The target is the BTB domain of human BTB/POZ domain-containing protein KCTD3.

Target sequence: EIVQLNVGGTRFSTSRQTLMWIPDSFFSSLLSGRISTLRDETGAIFIDRDPAAFAPILNFLRTKELDLRG

Starting antibody Fv, numbered sequentially along each chain: VH: EVKLVESGGGLVQPGGSLRLACATSGFTFDDYQMSWVRQPPGKALEWLGFIRSKALGETTEYSASVKGRFTISRDNSQSSLYLQMNTLRAEDSATYYCARGDEFAQRSAAYWGQGTLVTVSA VL: DIVMTQSPSSLAVSAGEKVTMNCKSSQSLAPKGKKISLLAWYQQKPGQSPKLLIYWDALRQSGVPDRFTGSGSGTDFALTISSVQAEDLAVYYCKQEYSAHTFGGGTKLEIK

The predicted pose of the binder on its target:
């Protein structure tokens, strides 16, 4: 399942599993279904944050190197 | 500016009860996991438990050392965290800290109060 | 409960030296099939509240100098300070955040 994010005007696309696999994270809260989310005109989840601060954290979650550590 | 202020510490007799409060400001309290950590004088930090954010159901988890005696609660309308301590023992004497989770890794304690001292003594 | 063992209990180094301190867990801190361990490092300077340095075993908290590096996997973790500064005098704690959180006993760092 692909999640479309709009972080301060910059688009990111990633899988729901990438966002959800760390327990009790920001993304767990965002995708919980218990809070309303803002959406832009394309339906992407709007996050009112600086995309430059957001991108390194998403990249950390995505890397195959980090996904295979364990 | 994120602020956390613990209160309610003091001297209490063994077997007694005490309620600690953590008043918070500078962030949207509902969105964060909150925790309690204590430190006996000259000793290591000891995690006591946490309570999840509103979005994750406000469920609690406790260390084995306090489970059944201590209860963590939150009042989101007052932006406040509480620790109810019952059946207190001498080994519960410590500085008690409240802490707010990191925005991204909520289980990690990113902001801490200055602590409140609890002394359990006959 | 997951037992966390830190070593050494204390050490002293000269400013500018590299320091490595270790943390071992009694079981894996990585969720099944995942590489990232739920392990954090905290710094507590004398008379102060703790400060988060590193979470998810290697990710540096905002504002933490890059001389601090977390490493390791599974059950064996290390905190490295590449060039120790005078203000790094503190006790350093690891904490597992996988289940019923547990701090290690701490490593006291002194500057000669």
């Amino acid at each position: 399942e692909i999640v479309q994010l709009n972080v301060g005007g910059t688009r990111f696309s990633t899988s729901r599993q990438t966002l959800m696999w760390i327990p009790d994270s920001f993304f767990s809260s965002l995708l919980s279904g218990r809070i309303s989310t803002l959406r832009d005109e394309t339906g992407a989840i709007f996050i009112d944050r600086d995309p430059a601060a957001f991108a390194p954290i998403l990249n950390f979650l995505r890397t195959k190197e980090l996904d295979l550590r364990g | 500016e994120v602020k956390l202020v613990e209160s309610g510490g003091g001297l209490v007799q063994p077997g007694g009860s005490l309620r600690l409060a953590c008043a918070t400001s500078g962030f949207t309290f509902d969105d964060y996991q909150m925790s309690w950590v204590r430190q006996p004088p000259g000793k290591a930090l000891e995690w006591l438990g946490f309570i999840r954010s509103k979005a994750l159901g406000e469920t609690t988890e406790y260390s084995a050392s306090v489970k059944g005696r201590f209860t963590i609660s939150r009042d989101n309308s007052q932006s406040s965290l509480y620790l109810q301590m019952n059946t207190l023992r001498a080994e519960d004497s410590a500085t008690y800290y409240c802490a707010r989770g990191d925005e991204f890794a909520q289980r990690s304690a990113a902001y801490w109060g200055q602590g409140t001292l609890v002394t359990v003594s006959a | 409960d997951i037992v966390m063992t830190q070593s050494p209990s204390s050490l002293a180094v000269s400013a500018g030296e590299k320091v490595t301190m270790n943390c071992k867990s009694s079981q894996s801190l990585a969720p099944k099939g995942k590489k990232i361990s739920l392990l954090a490092w905290y710094q507590q300077k004398p008379g102060q509240s703790p400060k988060l340095l590193i979470y998810w075993d290697a990710l540096r908290q905002s504002g933490v100098p890059d001389r601090f590096t977390g490493s390791g996997s599974g059950t064996d973790f290390a905190l490295t300070i590449s060039s120790v500064q005078a203000e790094d005098l503190a006790v350093y704690y690891c904490k597992q955040e996988y289940s019923a959180h547990t701090f290690g006993g701490g490593t006291k760092l002194e500057i000669k």

Binding was never measured; all structures and effects described here are computed predictions.

In the first trial, calculations indicate that light K34L/K35Y/I36S strongly disfavors complex formation. In the starting design, these CDR-L1 residues lie against the target: K34 on W21, K35 on D67 and L68, and I36 on W21, I22 and F60. The variant has no reliable pose, so the loss cannot be traced to one replacement. The starting design remains the template.

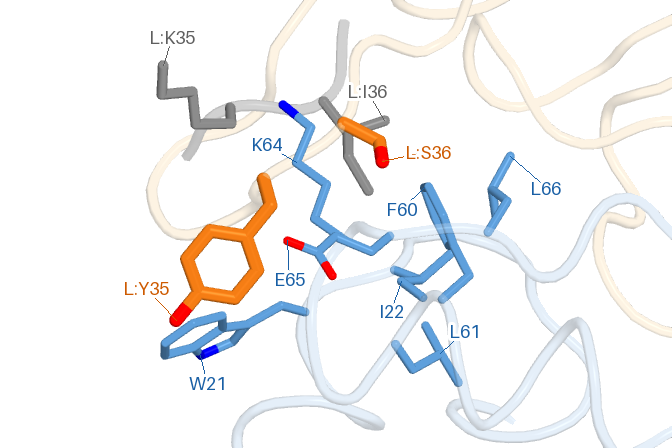
Light K35Y/I36S near target W21, F60 and K64, with old side chains gray, new ones orange and target residues blue. These views use one predicted model apiece and draw its polar contacts as dashes; a bond that most other predictions lack is treated as absent in the text.

The predicted binding outcome for heavy D30S with light P31V/A58D is a gain. Light P31 only grazes target W21, whereas valine packs against W21 and I22. Light 58 in CDR-L2, previously without a stable contact, forms a salt bridge to target K64. Heavy 30 has no lasting contact in either form. The added nonpolar contact and charge pair plausibly outweigh contacts lost at light K35 and I36. This variant becomes the template.

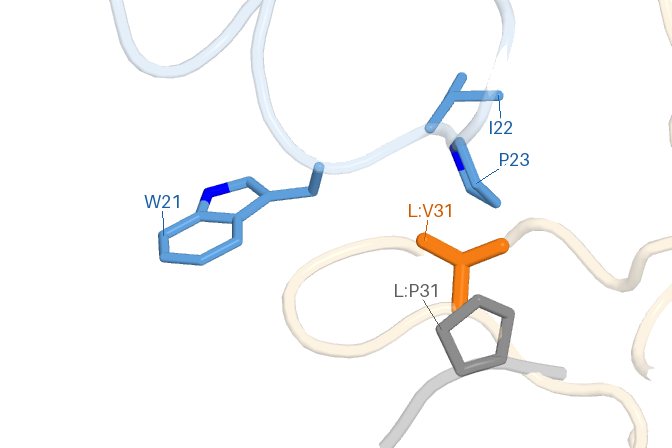
Light P31V beside target W21, I22 and P23.

Consider heavy L56M/A105S/Q106L. Relative to the template, predicted affinity is sharply lowered. Heavy L56 in CDR-H2 packs on target D24, S28 and S29 and makes a backbone hydrogen bond to R34; methionine keeps only S29. In CDR-H3, leucine at 106 reaches target S25 and F26 but loses the main-chain hydrogen bond with D24, while position 105 stays marginal. Heavy R52 also stops packing on D24, suggesting a loosened hold on this target loop.

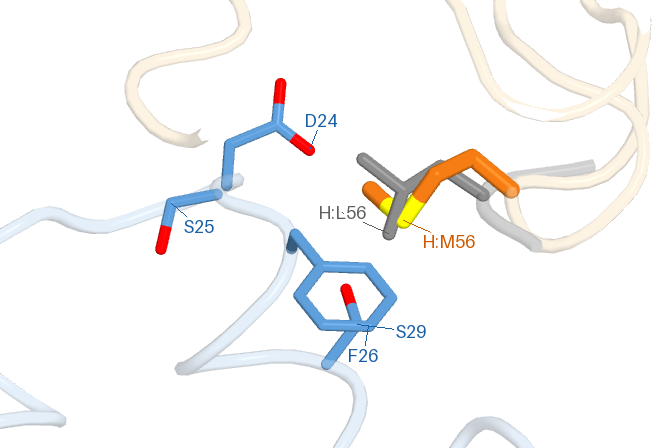
Heavy L56M near target D24, S25, F26 and S29, with the old binder laid onto the new pose.

Modelled binding with heavy S53N and light I36A/Y55F improves. Heavy N53 hydrogen-bonds to target S29, where serine made no stable contact, and nearby heavy A55 adds contacts with target S32 and I35. Light A36, though smaller than isoleucine, keeps target F60 and K64 and adds W21, perhaps by letting the loop sit closer. Light 55, a framework position, just brushes target I57 either way. All three replacements enter the template.

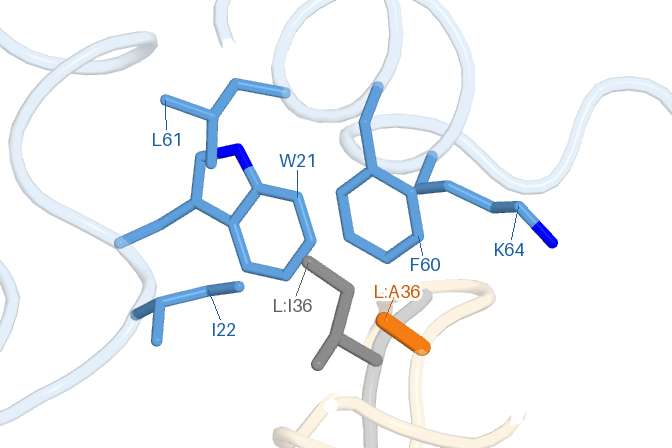
Light I36A among target W21, I22, F60 and K64.

Calculations indicate that heavy Q33M/F104P/Q106K strongly disfavors the complex. In the template, heavy Q33 scarcely reaches target D24, but F104 packs on target F26, F54 and I57, and the backbones of F104 and Q106 hydrogen-bond to target F26 and D24, respectively. Proline lacks both an aromatic ring and an amide hydrogen, a likely liability here, although the variant yields no dependable pose in which to check this.

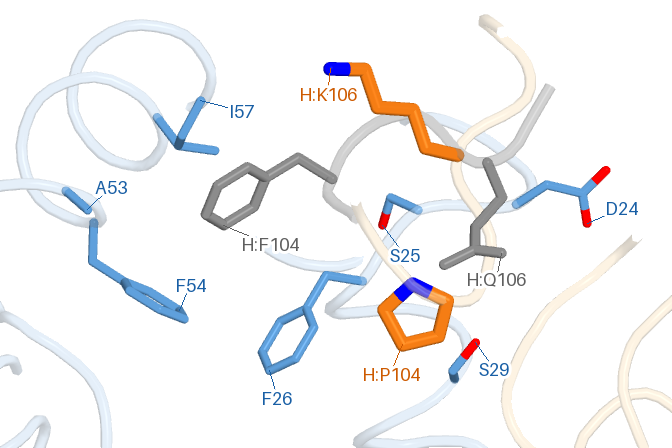
Heavy F104P/Q106K near target D24, F26, F54 and I57, with the variant laid onto the earlier design's pose.

For heavy F104L/R107G with light F55W, the computed binding outcome is a large loss. Glycine removes the side chain with which heavy R107 packs on target P23 and forms a salt bridge to D24. Leucine offers less surface to the hydrophobic patch occupied by heavy F104, and tryptophan adds bulk near target I57. The model cannot place the variant with confidence, and any of these changes could contribute.

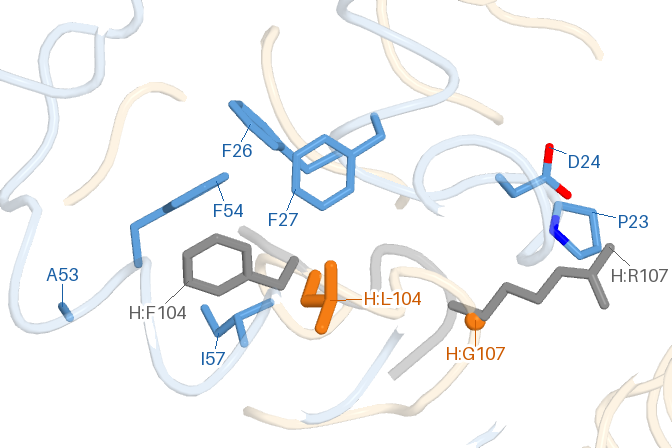
Heavy F104L/R107G near target P23, D24, F26, F54 and I57.

Consider heavy Q33H/D102G with light F55Y. The expected affinity is raised. Histidine at heavy 33 in CDR-H1 turns a glancing contact with target D24 into packing and a hydrogen bond, although heavy L56 ceases to pack on D24. Heavy 102 has no stable target contact before or after, and light 55 returns to tyrosine, still marginal at target I57. The histidine is the most visible explanation, but is not tested alone. This variant is the new template.

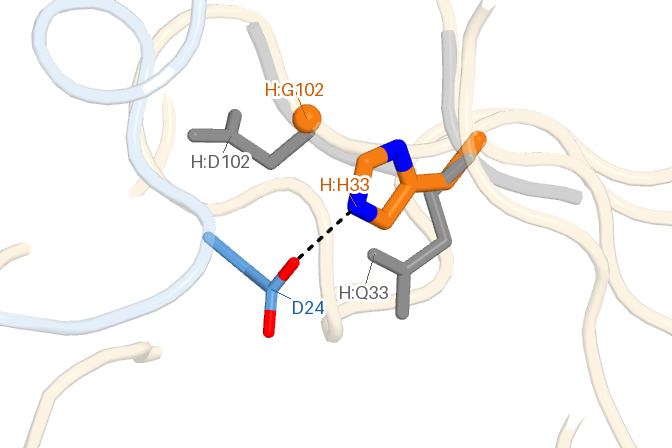
Heavy Q33H/D102G shown with target D24.

Predicted binding with heavy F104L/R107K and light L38F worsens greatly, and no reliable pose emerges. Lysine retains the charge of heavy R107 but lacks the guanidinium group that can pair with both carboxylate oxygens of target D24. Phenylalanine enlarges light 38, which rests on target P23. As in the earlier F104L variant, heavy 104 and 107 change together, so their effects remain entangled.

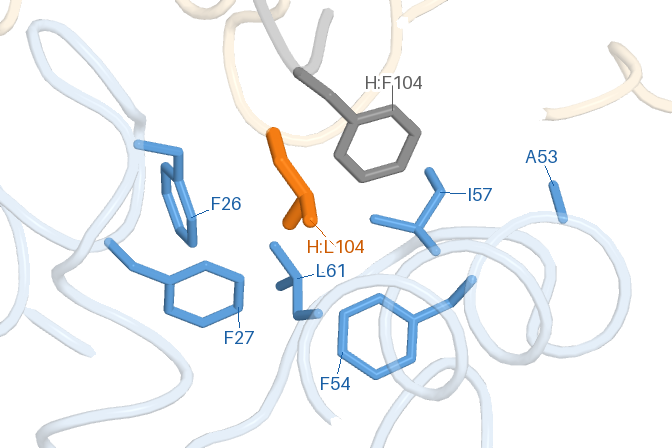
Heavy F104L beside target F26, F54 and I57.

According to the calculations, heavy E103Y/R107Y with light A36G strongly disfavors association. The tyrosines remove the charges behind the salt bridges from heavy E103 to target R49 and from heavy R107 to target D24. Glycine deletes the methyl group that light A36 sets among target W21, F60 and K64. The new pose is too uncertain to interpret, but the missing charge pairs are a plausible cause.

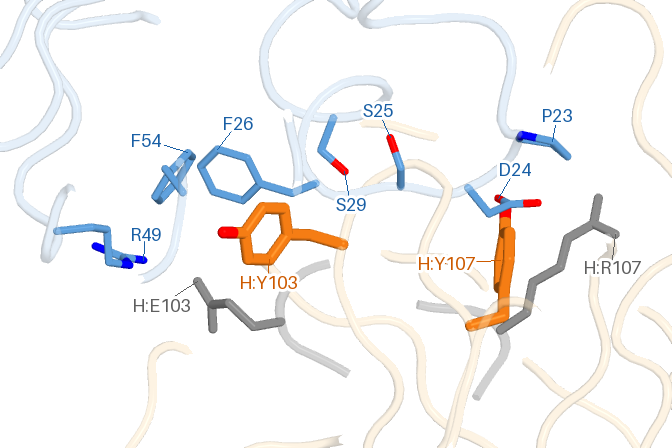
Heavy E103Y/R107Y near target P23, D24 and R49, with the variant laid onto the earlier design's pose.

Against the template, the modelled binding outcome for heavy L56Y/G57N/E103M is a large loss. Tyrosine is bulkier than the leucine lying on target S28 and S29, asparagine adds a side chain near target R34, and methionine cannot form the salt bridge to target R49. Crowding or the lost charge could be responsible; no trustworthy pose is available to distinguish them.

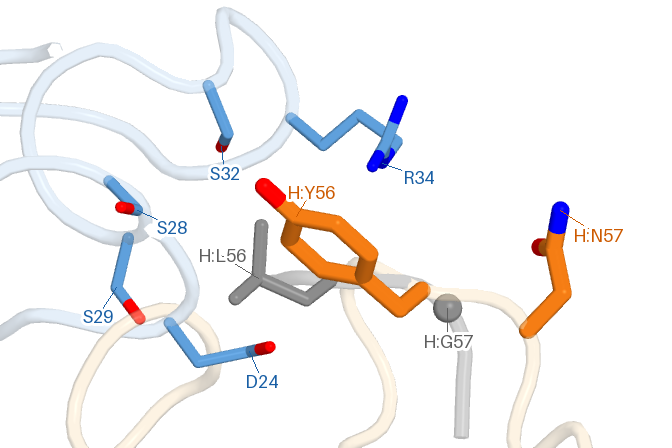
Heavy L56Y/G57N near target S28, S29 and R34, with the variant laid onto the earlier design's pose.

Consider heavy G57D with light G33K/L59P. Predicted affinity is neither appreciably raised nor lowered. Heavy D57 forms a salt bridge with target R34, which glycine hardly reached. Light P59 keeps the leucine's contact with target F60 and adds I57, while light 33 remains peripheral near target D67. Heavy L56 trades target S29 for D24. The contacts do not explain why these additions bring no net benefit, and the template is unchanged.

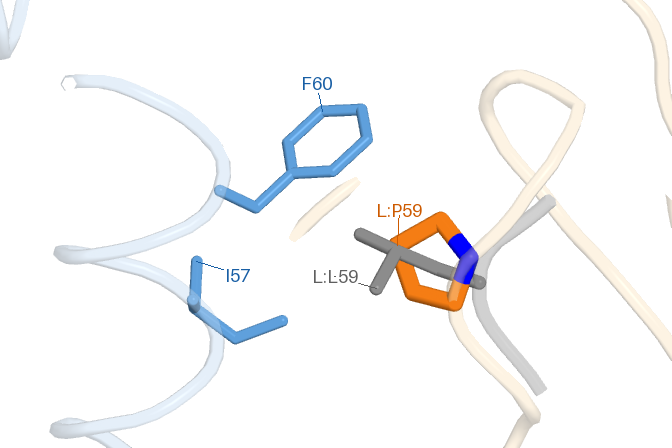
Light L59P beside target I57 and F60.

Computed binding with heavy R52V and light D58E/L59F worsens markedly, leaving no credible pose. Valine cannot reproduce the salt bridge between heavy R52 and target D24. Glutamate preserves the charge facing target K64 but lengthens the side chain, and phenylalanine adds bulk against target F60. Loss of the arginine is a reasonable suspect, though the light-chain replacements may contribute.

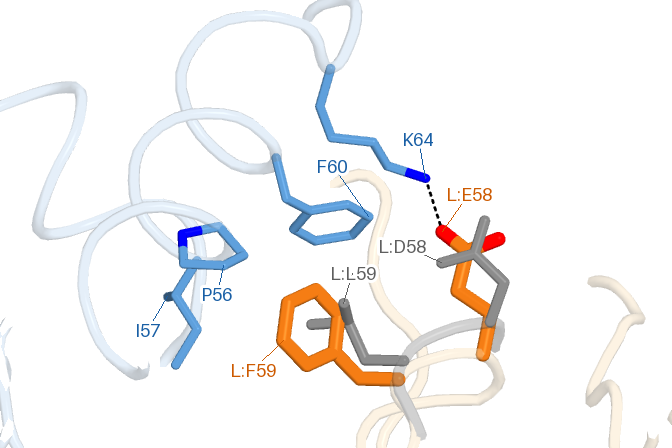
Light D58E/L59F near target P56, I57, F60 and K64.

Calculations indicate that heavy Q106Y with light V31F/K35D disfavors complex formation. Heavy Y106 keeps the main-chain bond to target D24 and spreads onto S25, F26 and S29; light F31 keeps target W21 and adds P23. Light D35 gains a salt bridge to target K64, but loses the lysine's main-chain bond to that residue and brings negative charge close to target D67. These costs may outweigh the extra aromatic contact.

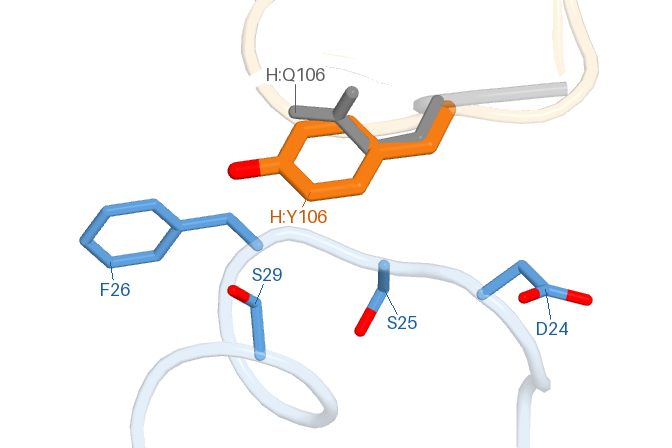
Heavy Q106Y beside target D24, S25, F26 and S29.

The predicted binding outcome for heavy A55N/F104Y with light W56V is a large loss. Heavy N55 retains the alanine's contacts. Heavy Y104 keeps its main-chain bond and its packing on target F26 and I57, but loses F54, possibly because the hydroxyl suits this nonpolar patch poorly. Light V56 still touches target I22 and F60 but no longer S25, and light A36 loses F60. Poorer hydrophobic packing by both chains is a plausible reading.

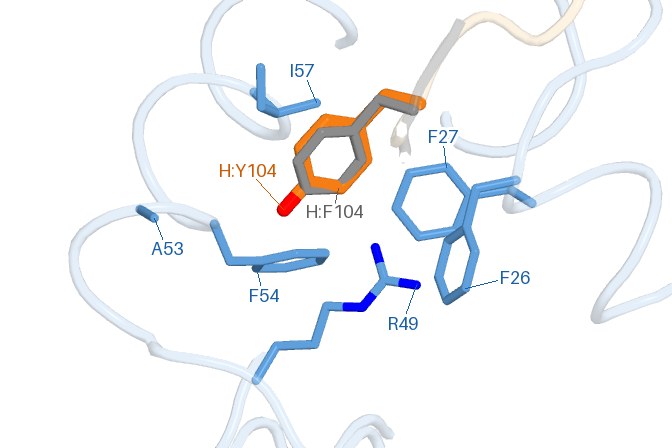
Heavy F104Y among target F26, F54 and I57.

Consider heavy E103T/Q106E/R107L. The modelled affinity falls steeply, and the pose is unresolved. Threonine and leucine remove the charges that pair with target R49 and D24, while glutamate at heavy 106 introduces an acid where glutamine packs on D24. Lost attraction and added repulsion probably act together.

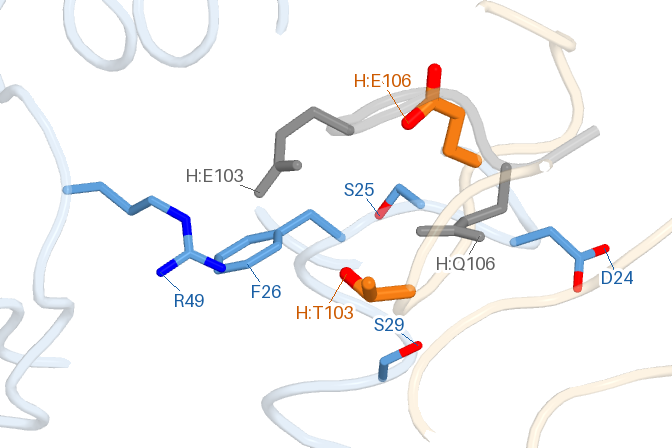
Heavy E103T/Q106E near target D24 and R49, with the variant laid onto the earlier design's pose.

The best design overall is the template from the seventh trial, carrying heavy D30S/Q33H/S53N/D102G and light P31V/I36A/A58D. It has a confidently modelled interface and is predicted to bind far better than the starting design.

Final sequences: VH: EVKLVESGGGLVQPGGSLRLACATSGFTFSDYHMSWVRQPPGKALEWLGFIRNKALGETTEYSASVKGRFTISRDNSQSSLYLQMNTLRAEDSATYYCARGGEFAQRSAAYWGQGTLVTVSA VL: DIVMTQSPSSLAVSAGEKVTMNCKSSQSLAVKGKKASLLAWYQQKPGQSPKLLIYWDDLRQSGVPDRFTGSGSGTDFALTISSVQAEDLAVYYCKQEYSAHTFGGGTKLEIK

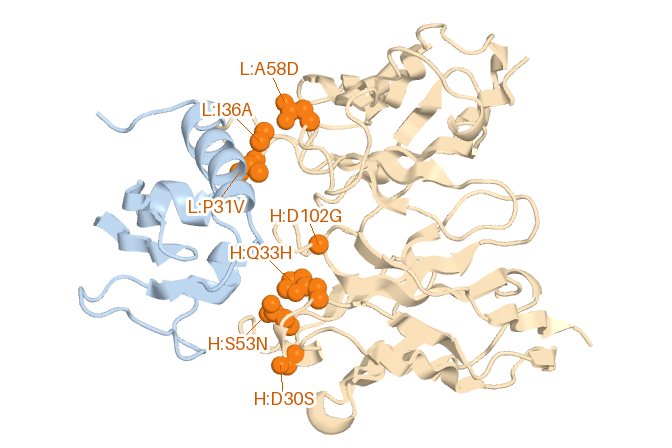
The final complex, with the target pale blue, the binder pale orange and side chains that differ from the start as orange spheres.

The predictions favor surrounding target D24 with positive charge and hydrogen-bonding groups, supplied by heavy R52, R107 and H33. CDR-H3 pairs its backbone with target D24 and F26 through heavy Q106 and F104, sets that phenylalanine against target F26, F54 and I57, and offers the acidic heavy E103 to target R49. Around target S29, the favored arrangement is a hydrogen-bonding heavy N53 beside nonpolar A55 and L56.

On the light chain, the predictions favor compact nonpolar V31 and A36 at target W21, L38 at target P23, and hydrophobic W56 and L59 at target F60. Light D58 and K34 complement target K64 and E65, respectively, while light K35 bonds to the backbone of K64.

Changes to avoid include removing the heavy-chain charge pairs, replacing heavy F104 or L56, shrinking light W56, and placing acids beside target D24 or D67. Extra contacts alone do not ensure a predicted gain. Because every trial combines replacements, these preferences are inferences from groups of changes.